Replacements in a nanobody modelled against a ChrR-like cupin domain

The starting design was a 116-residue nanobody whose CDR3 lay against the strands of its target, a ChrR-like cupin domain-containing protein from Pseudomonadota, while CDR1, CDR2 and part of the framework met the adjoining loops. All structures and binding outcomes were computed, and none was checked by experiment.

Target sequence: MMTAIDRQHSGSHRIDTTLNDWQETGSPGFWMKPIFKDSQTGVSTALMKIDPGAYTPDHAHDQLEEIYVLDGDFYDAEHSYGPGHYCQRAIGAMHEAGSKGGCTMLLMYRR

Starting nanobody: QVQLQESGGGLVQPGGSLRLSCAASGDTSDADSTGWYRQSPGKQRELVATILSSGIPYHVYSVKGRFTISRENAKNAWYLQMNSLKPEDTGVYYCHALYPFYVYSWGQGTQVTVSS

Co-folded model of the target and the binder:
């Protein structure tokens, strides 16, 4: 199992996520590939895949959540997001999420 | 992943009270939020209450004013005080811890039955 970059370092870093396996998240139909995690600042980045028909009910994060859709689409109670769309959730914003046809996206958490 | 165990469920008359407890087997300091979901027969699991790592609580409308979530970080535990219980509150209550990227840990559930 490949792990994310553990800390920010000087210079440039390369990860080829095509060599990583999708990891279970414990939410049915939600999979992740870790890219970056800084335990000191709380900043983290991962790819996420949502299977067709997968859904998670209302929840909130204690971090700013940023989402950029790479392929397919996902929805929350207010919007549907497709490729090239960006979603930002303020700290503590209550939301649900799902996908009818499946999607992949880049997720980032910041403090 | 940490293991979670609920306790405090049971049978109670309408208007009564119960206090649910969730004990975690390990450190939950990395969780974004912890809380409680419930599931009635034939329905989807629904959020009841959650508390952010910052200490900010959220309660769904149907329980606001009757239920109170709290967290005791030193014990890796959180609680749901349920007052003024109604038959509609009947279900299996699950505690959870939510981590970044939609990673959840779930308990096995405790039954709450409010008999009319």
């Amino acid at each position: 199992m490949m792990t994310a970059i553990d800390r920010q370092h000087s210079g440039s870093h390369r990860i080829d996520t095509t060599l990583n396996d999708w990891q279970e998240t414990g939410s049915p139909g939600f999979w992740m590939k870790p890219i970056f995690k800084d335990s000191q600042t709380g900043v983290s980045t991962a790819l996420m895949k949502i299977d067709p028909g997968a859904y998670t009910p209302d929840h909130a994060h204690d971090q700013l959540e940023e989402i950029y859709v790479l392929d397919g689409d996902f929805y929350d109670a207010e919007h549907s997001y497709g490729p090239g769309h960006y979603c930002q959730r303020a700290i503590g914003a209550m939301h649900e999420a799902g996908s009818k046809g499946g999607c992949t996206m880049l997720l980032m958490y910041r403090r | 992943q940490v293991q979670l165990q609920e306790s405090g469920g049971g049978l109670v008359q309408p208007g009564g009270s119960l206090r649910l407890s969730c004990a975690a087997s390990g450190d939950t300091s990395d969780a974004d939020s912890t809380g409680w979901y419930r599931q009635s027969p034939g329905k989807q699991r629904e959020l009841v209450a959650t508390i952010l790592s910052s200490g900010i609580p959220y309660h769904v409308y149907s329980v606001k004013g009757r239920f109170t979530i709290s967290r005791e970080n030193a014990k890796n535990a959180w609680y749901l005080q349920m007052n003024s219980l109604k038959p509609e509150d009947t279900g299996v209550y699950y505690c959870h811890a939510l981590y970044p990227f939609y990673v959840y840990s779930w308990g096995q559930g405790t039954q709450v039955t409010v008999s009319s």

Numbering runs sequentially along each chain and follows no antibody scheme. Replaced residues are always the binder's, and their contact partners the target's. In CDR3, Phe101 lay against target Met32, Ser44, Thr45, Ala46, Leu107 and Tyr109, and Tyr102 against Phe30, Met48, Thr56, His59 and His61. Binder Asp32, Ser33, Ser53 and Ser54 hydrogen-bonded to the target loop from Ala60 to Gln63. Each mutant was built on and compared with the best design so far, the incumbent.

With tyrosine in place of Phe101 and leucine in place of Tyr102, predicted binding was essentially unaffected. The new hydroxyl at 101 found hydrogen bonds to target Ser44 and nearby backbone, while the smaller leucine no longer reached Met48 or His61. Gains and losses may have cancelled, and the starting design stayed.

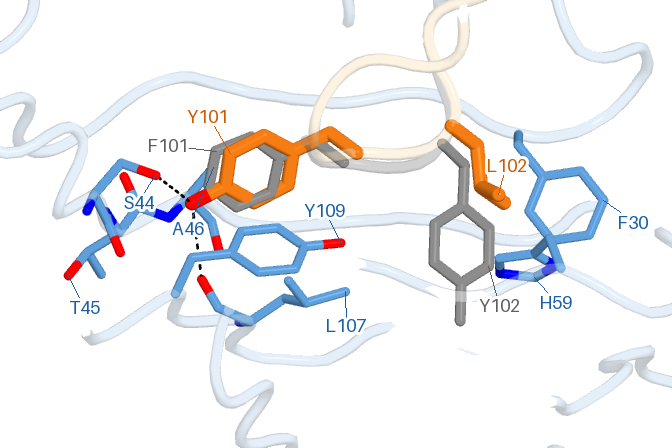
Tyr101 and Leu102 near target Phe30, Ser44, His59 and Tyr109, with old side chains gray, new ones orange and target residues blue. These views use one predicted model apiece and draw its polar contacts as dashes; the text counts only contacts that most of the models share.

Given asparagine in place of Asp32, isoleucine in place of Thr50, methionine in place of Leu98 and leucine in place of Tyr102, the binder's hold was predicted to loosen. Three of the original residues had touched target His61, but the mutant could not be placed reliably, so the cause remained unknown. It was discarded.

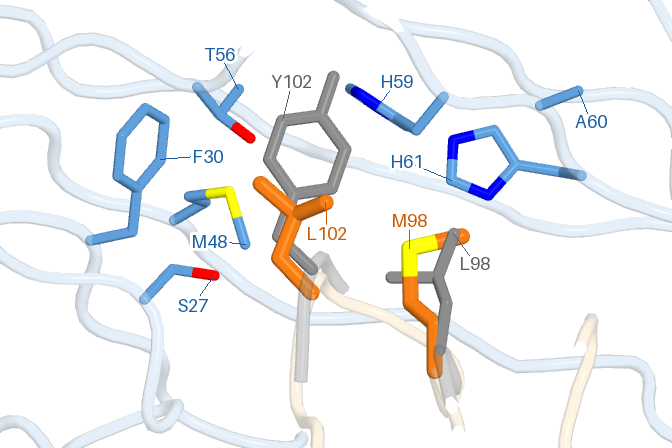
Leucine at 102 and methionine at 98, with target Phe30, Met48, His59 and His61.

With serine in place of Asp32 and leucine in place of Val103, the binder likely ranked below the incumbent. Aspartate had hydrogen-bonded to target His61 and Gln63, and valine had rested on Thr25. No dependable model showed what became of these contacts, and neither replacement was kept.

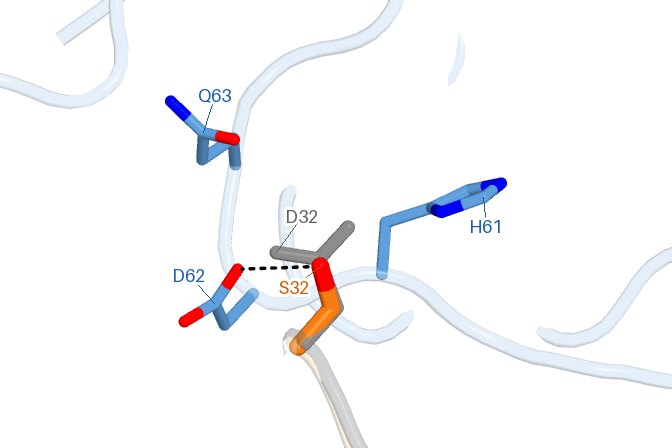
Serine at 32, with target His61, Asp62 and Gln63.

Introduced together, tyrosine in place of Asp32, lysine in place of Ser53, asparagine in place of Leu98 and threonine in place of Tyr104 produced a large loss in predicted binding. The binding arrangement was uncertain. Crowding at the target's His61 loop or lost nonpolar contact with His59 were possible causes, and the mutant was dropped.

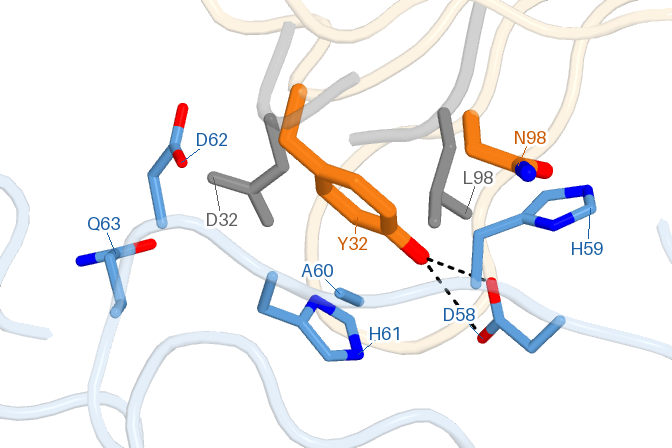
Tyrosine at 32 and asparagine at 98, with target Asp58 through Gln63.

For glutamine in place of Pro100 and phenylalanine in place of Tyr104, predicted binding improved. Proline had only touched target Tyr109. Glutamine kept that contact and added hydrogen bonds to Ser44, Gln63 and the Gly42 backbone, suggesting that its amide suited this polar patch. Position 104 exchanged a backbone hydrogen bond with Thr25 for contact with His59. The pair, whose effects were not separated, entered the incumbent.

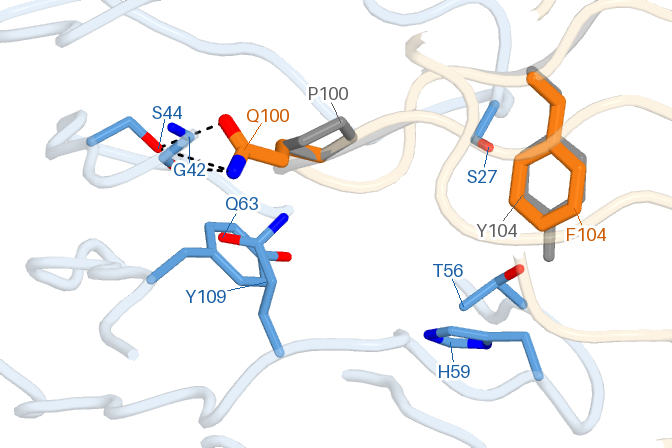
Gln100 and Phe104, with target Gly42, Ser44, His59, Gln63 and Tyr109.

When threonine stood in place of Ser54 and glutamine in place of Phe101, the modelled hold loosened. Position 54 lost both hydrogen bonds to target Asp62, and binder Asp32 came close to that same acid, a potentially repulsive pairing. Glutamine hydrogen-bonded to Ser44 but offered a poorer nonpolar surface than the ring. Both were rejected.

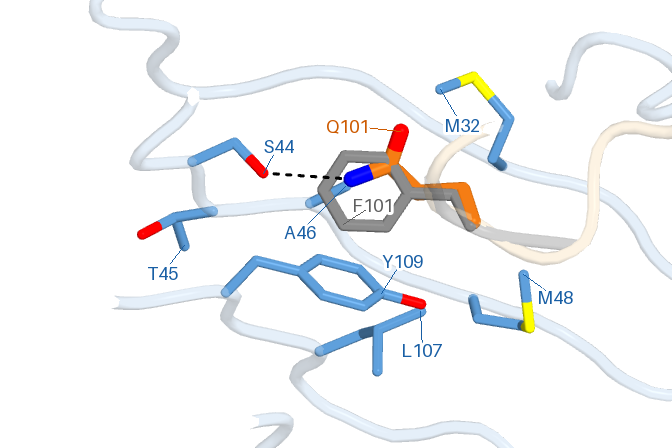
Gln101 among target Met32, Ser44, Ala46, Leu107 and Tyr109.

With serine in place of Asp32 and asparagine in place of Tyr102, the binder likely ranked alongside the incumbent, which was retained. Serine touched target His61 without hydrogen-bonding to it. Asparagine kept Met48 and the backbone bond to Ser27 but left Phe30, His59 and Ala97. The thinner contacts did not explain the tie, though they suggested that neither original side chain was indispensable.

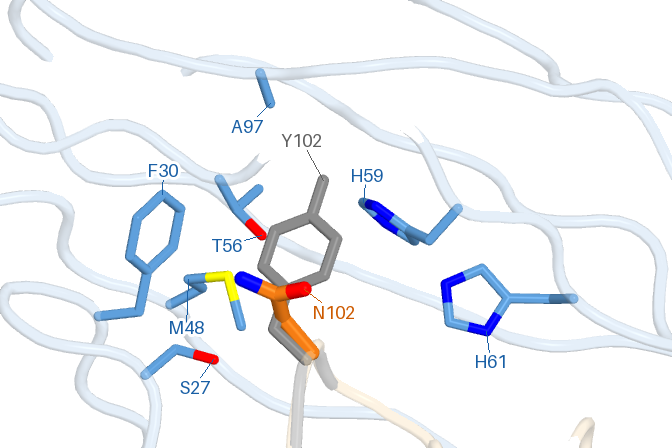
Asn102, with target Ser27, Phe30, Met48, His59 and Ala97.

Proline in place of Phe101 produced a loss in predicted binding. It preserved the backbone hydrogen bond to target Tyr109, but its small ring packed against only Met32 and Ala46, and neighboring binder Gln100 lost its bonds to Gly42 and Ser44. The pocket appeared to need a larger occupant, and phenylalanine stayed.

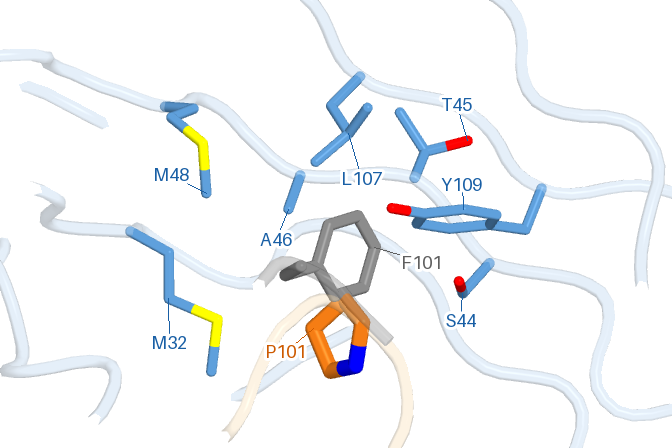
Pro101 among target Met32, Ala46, Leu107 and Tyr109.

For glutamine in place of Asp32, predicted binding improved. Aspartate had engaged only target His61 in the incumbent. Glutamine gave up that hydrogen bond but kept the packing, and bonded to Gln63 and the backbone of Asp62 and Gln63. Longer reach and the removal of a negative charge near Asp62 probably both helped. It was carried forward.

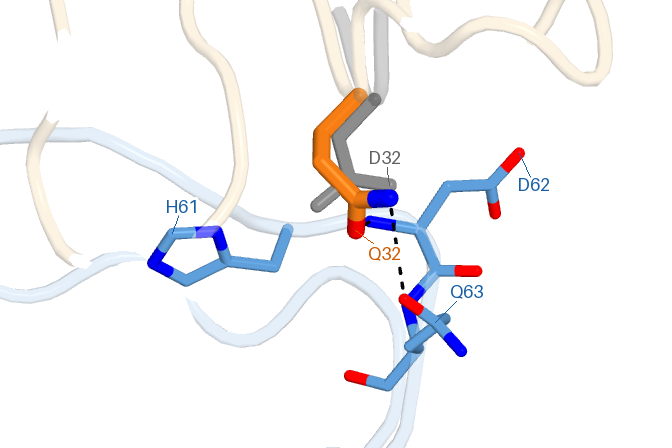
Gln32 beside target His61, Asp62 and Gln63.

With isoleucine in place of Leu52, alanine in place of Ser53, methionine in place of Leu98 and phenylalanine in place of Tyr102, the hold was predicted to tighten. Positions 52 and 98 kept their partners, and alanine rested on target Asp62 where serine had hydrogen-bonded. Lacking the hydroxyl, the ring at 102 left His59 and gained Thr56, Phe74, Met105 and Leu107. A better fit to this largely hydrophobic cavity was plausible but not tested alone. All four were adopted.

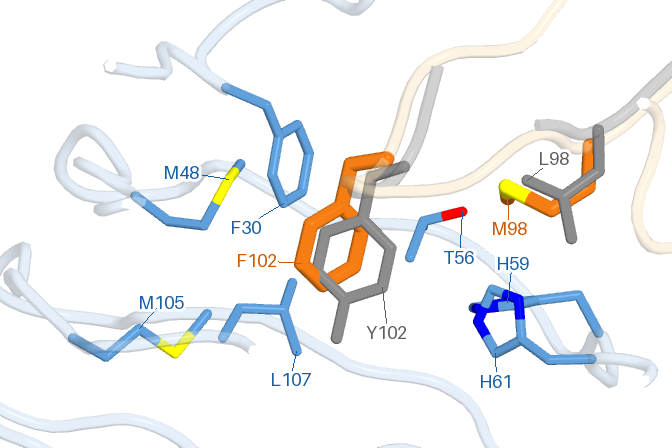
Phe102 and Met98, with target Phe30, Met48, His59, His61, Met105 and Leu107.

With threonine in place of Ser33 and phenylalanine in place of Tyr58, the binder likely fell below the incumbent. The two positions kept their respective contacts with the target's Ala60 backbone and Met94. However, binder Gln32, Thr50 and Ile52 each lost a contact, hinting at a small disturbance of the fit. Neither replacement was retained.

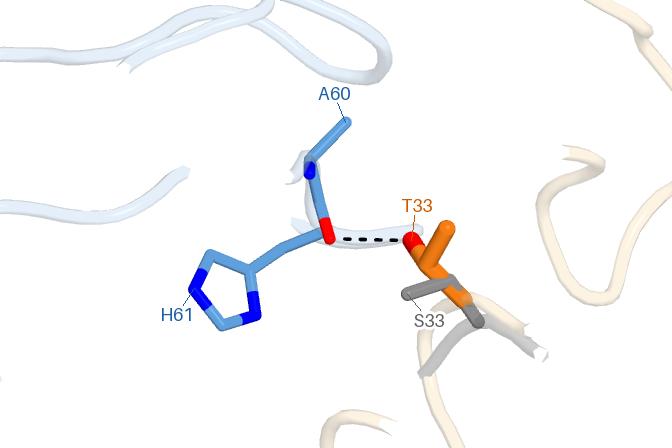
Thr33 beside target Ala60 and His61.

Phenylalanine in place of Tyr58 together with tyrosine in place of Phe101 produced a large predicted loss. Position 58 still touched target Met94, and Tyr101 again hydrogen-bonded around Ser44, but binder Phe102 left Phe74 and Phe104 lost its backbone bond to Ser27. Since Tyr101 had appeared in an earlier tie, the loss may have reflected Phe58 or the changed surroundings. The incumbent stood.

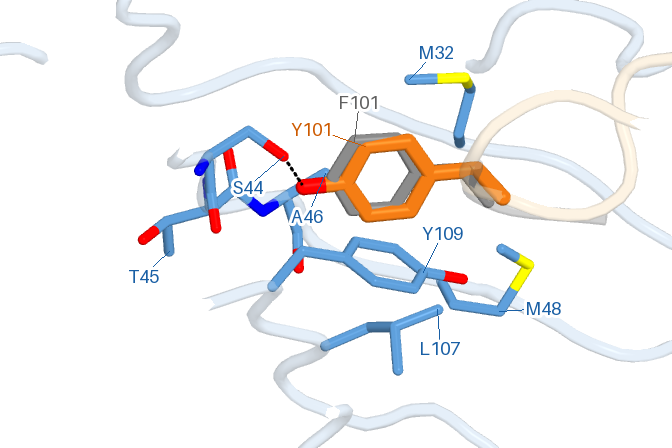
Tyr101 among target Met32, Ser44, Ala46, Met48 and Tyr109.

For asparagine in place of Ser33, predicted binding suffered severely. The hydrogen bond to the target's Ala60 backbone survived, but binder Gln32 lost part of its contact with Gln63, and Tyr37 its bond to the Asp58 backbone. As with threonine, a larger residue here seemed to unsettle nearby contacts. Serine was kept.

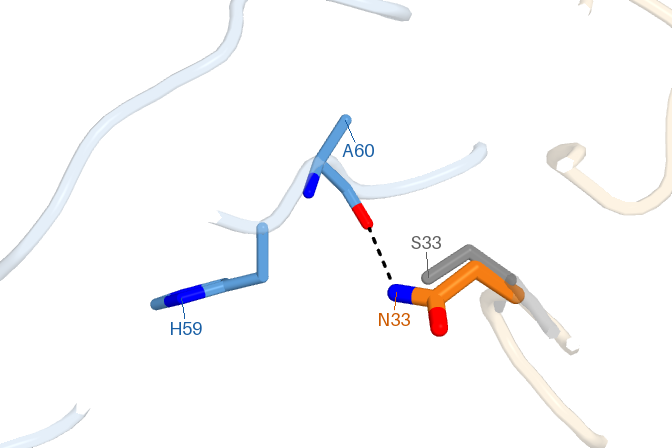
Asn33 beside target His59 and Ala60.

Given isoleucine in place of Thr28 and arginine in place of Val103, the modelled hold tightened. Position 28 had no persistent contact before or after, arginine lay on target Thr25 as valine had, and binder Gln1 newly touched Gly26. These contacts did little to explain the gain. Both replacements joined the incumbent.

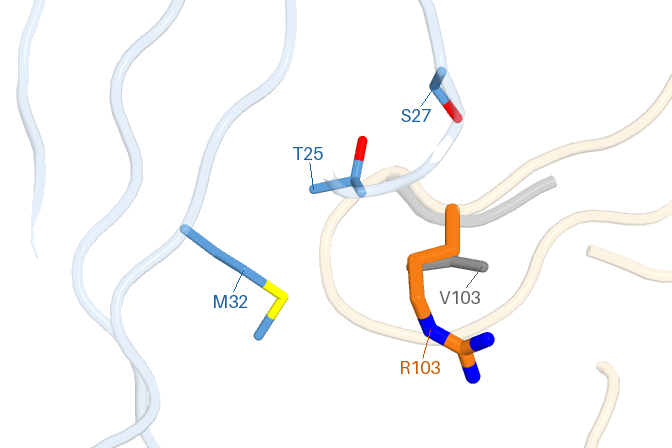
Arg103, with target Thr25, Ser27 and Met32.

With threonine in place of Ile52, glycine in place of Ala53, histidine in place of Gln100 and lysine in place of Arg103, the binder likely ranked far below the incumbent. It shifted on the target: positions 52 and 53 left the Asp62 loop, histidine reproduced none of glutamine's hydrogen bonds, and lysine only grazed Thr25. No single cause could be assigned, and all four were discarded.

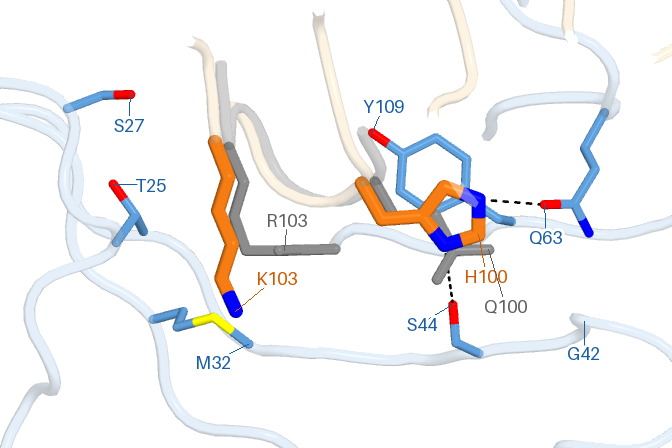
Histidine at 100 and lysine at 103, with target Thr25, Gly42, Ser44, Gln63 and Tyr109.

Glycine in place of Tyr58 combined with isoleucine in place of Phe101 produced a large loss in predicted binding. No trustworthy complex emerged. The mutant, which was rejected, had removed aromatic rings from both target Met94 and the pocket beside Tyr109.

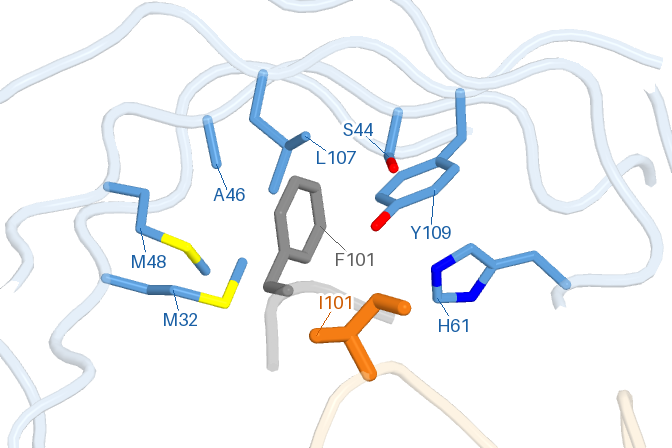
Isoleucine at 101, with target Met32, Ala46, Met48, Leu107 and Tyr109.

For glycine in place of Tyr58 alone, predicted binding suffered. Without a side chain, the position lost touch with target Met94, suggesting that covering this methionine mattered. The milder decline implied that isoleucine at 101 had added to the preceding loss. Tyrosine remained.

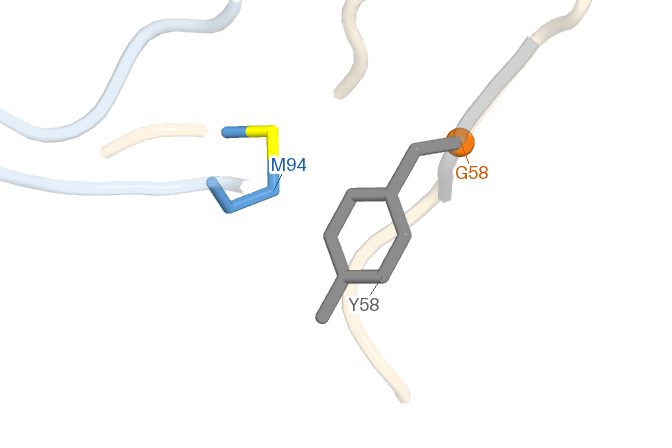
Gly58 near target Met94.

With methionine in place of Gln32 and asparagine in place of Ser33, the hold was expected to loosen. Methionine touched target His61 and Tyr109 but could not reproduce the amide's bonds to Asp62 and Gln63, while asparagine still bonded to the Ala60 backbone. Because asparagine alone had already been unfavorable, methionine could not be blamed separately. Neither was adopted.

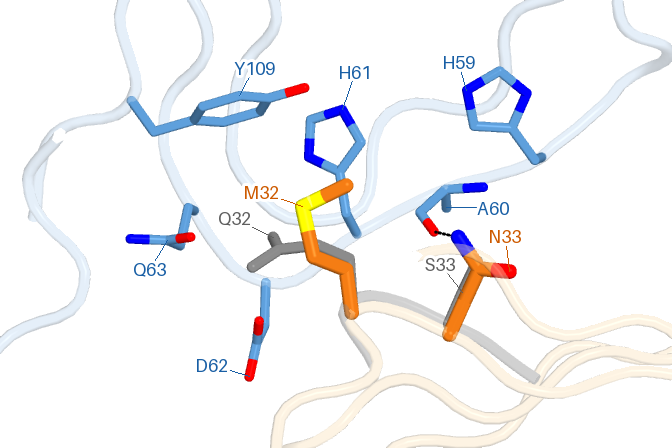
Binder Met32 and Asn33, with target Ala60 through Gln63 and Tyr109.

With glutamate in place of Phe101 and isoleucine in place of Phe102, the binder likely ranked far below the incumbent and was discarded. Its position on the target was unresolved. Both rings had occupied largely nonpolar sites around target Met48 and Leu107, where a carboxylate would presumably be costly to bury.

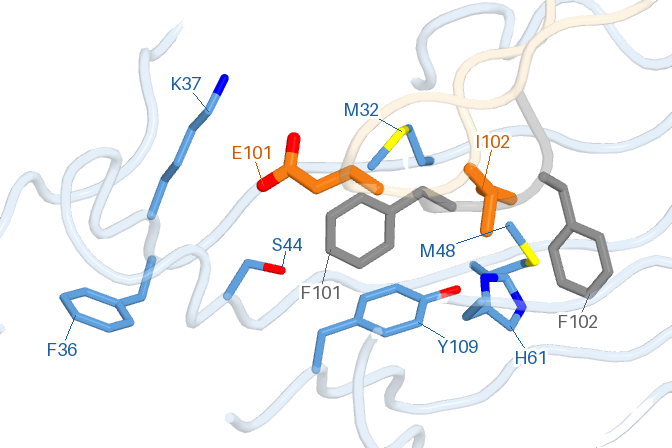
Glutamate at 101 and isoleucine at 102, with target Met32, Ser44, Met48, His61 and Tyr109.

The best design overall was therefore the one completed by Ile28 and Arg103, which also carried Gln32, Ile52, Ala53, Met98, Gln100, Phe102 and Phe104. Its interface was modelled with confidence, and its predicted binding was far better than that of the starting design.

Final nanobody: QVQLQESGGGLVQPGGSLRLSCAASGDISDAQSTGWYRQSPGKQRELVATIIASGIPYHVYSVKGRFTISRENAKNAWYLQMNSLKPEDTGVYYCHAMYQFFRFSWGQGTQVTVSS

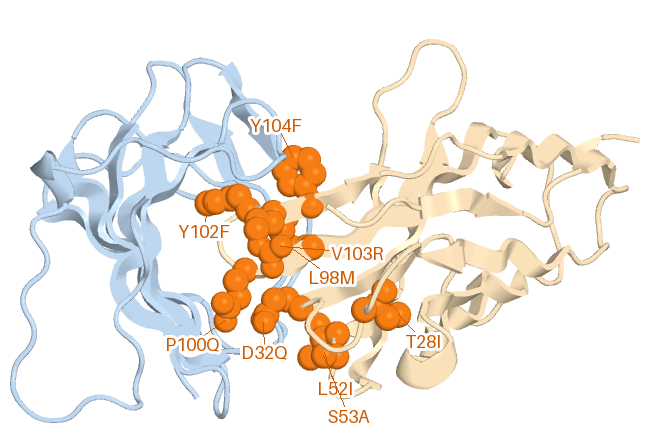
The whole final complex, with the target pale blue, the binder pale orange and side chains differing from the start as orange spheres.

The predictions favored two adjacent phenylalanines at the center of the interface: binder 101 against target Met32, Ala46, Leu107 and Tyr109, and binder 102 among Phe30, Met48, Ile50, Phe74 and Ala97. Around them, they favored glutamines at 32 and 100 to hydrogen-bond with target Gln63, Ser44 and nearby backbone. The target's His59 to Asp62 loop was best matched by serines at binder 33 and 54 and nonpolar residues at 52, 53 and 98, and its Met94 by tyrosine at 58. Single replacements argued against proline at 101, asparagine at 33, glycine at 58 and a return to aspartate at 32. Combined replacements suggested, less firmly, avoiding nonaromatic residues at 101, threonine at 33 or 54, and phenylalanine at 58.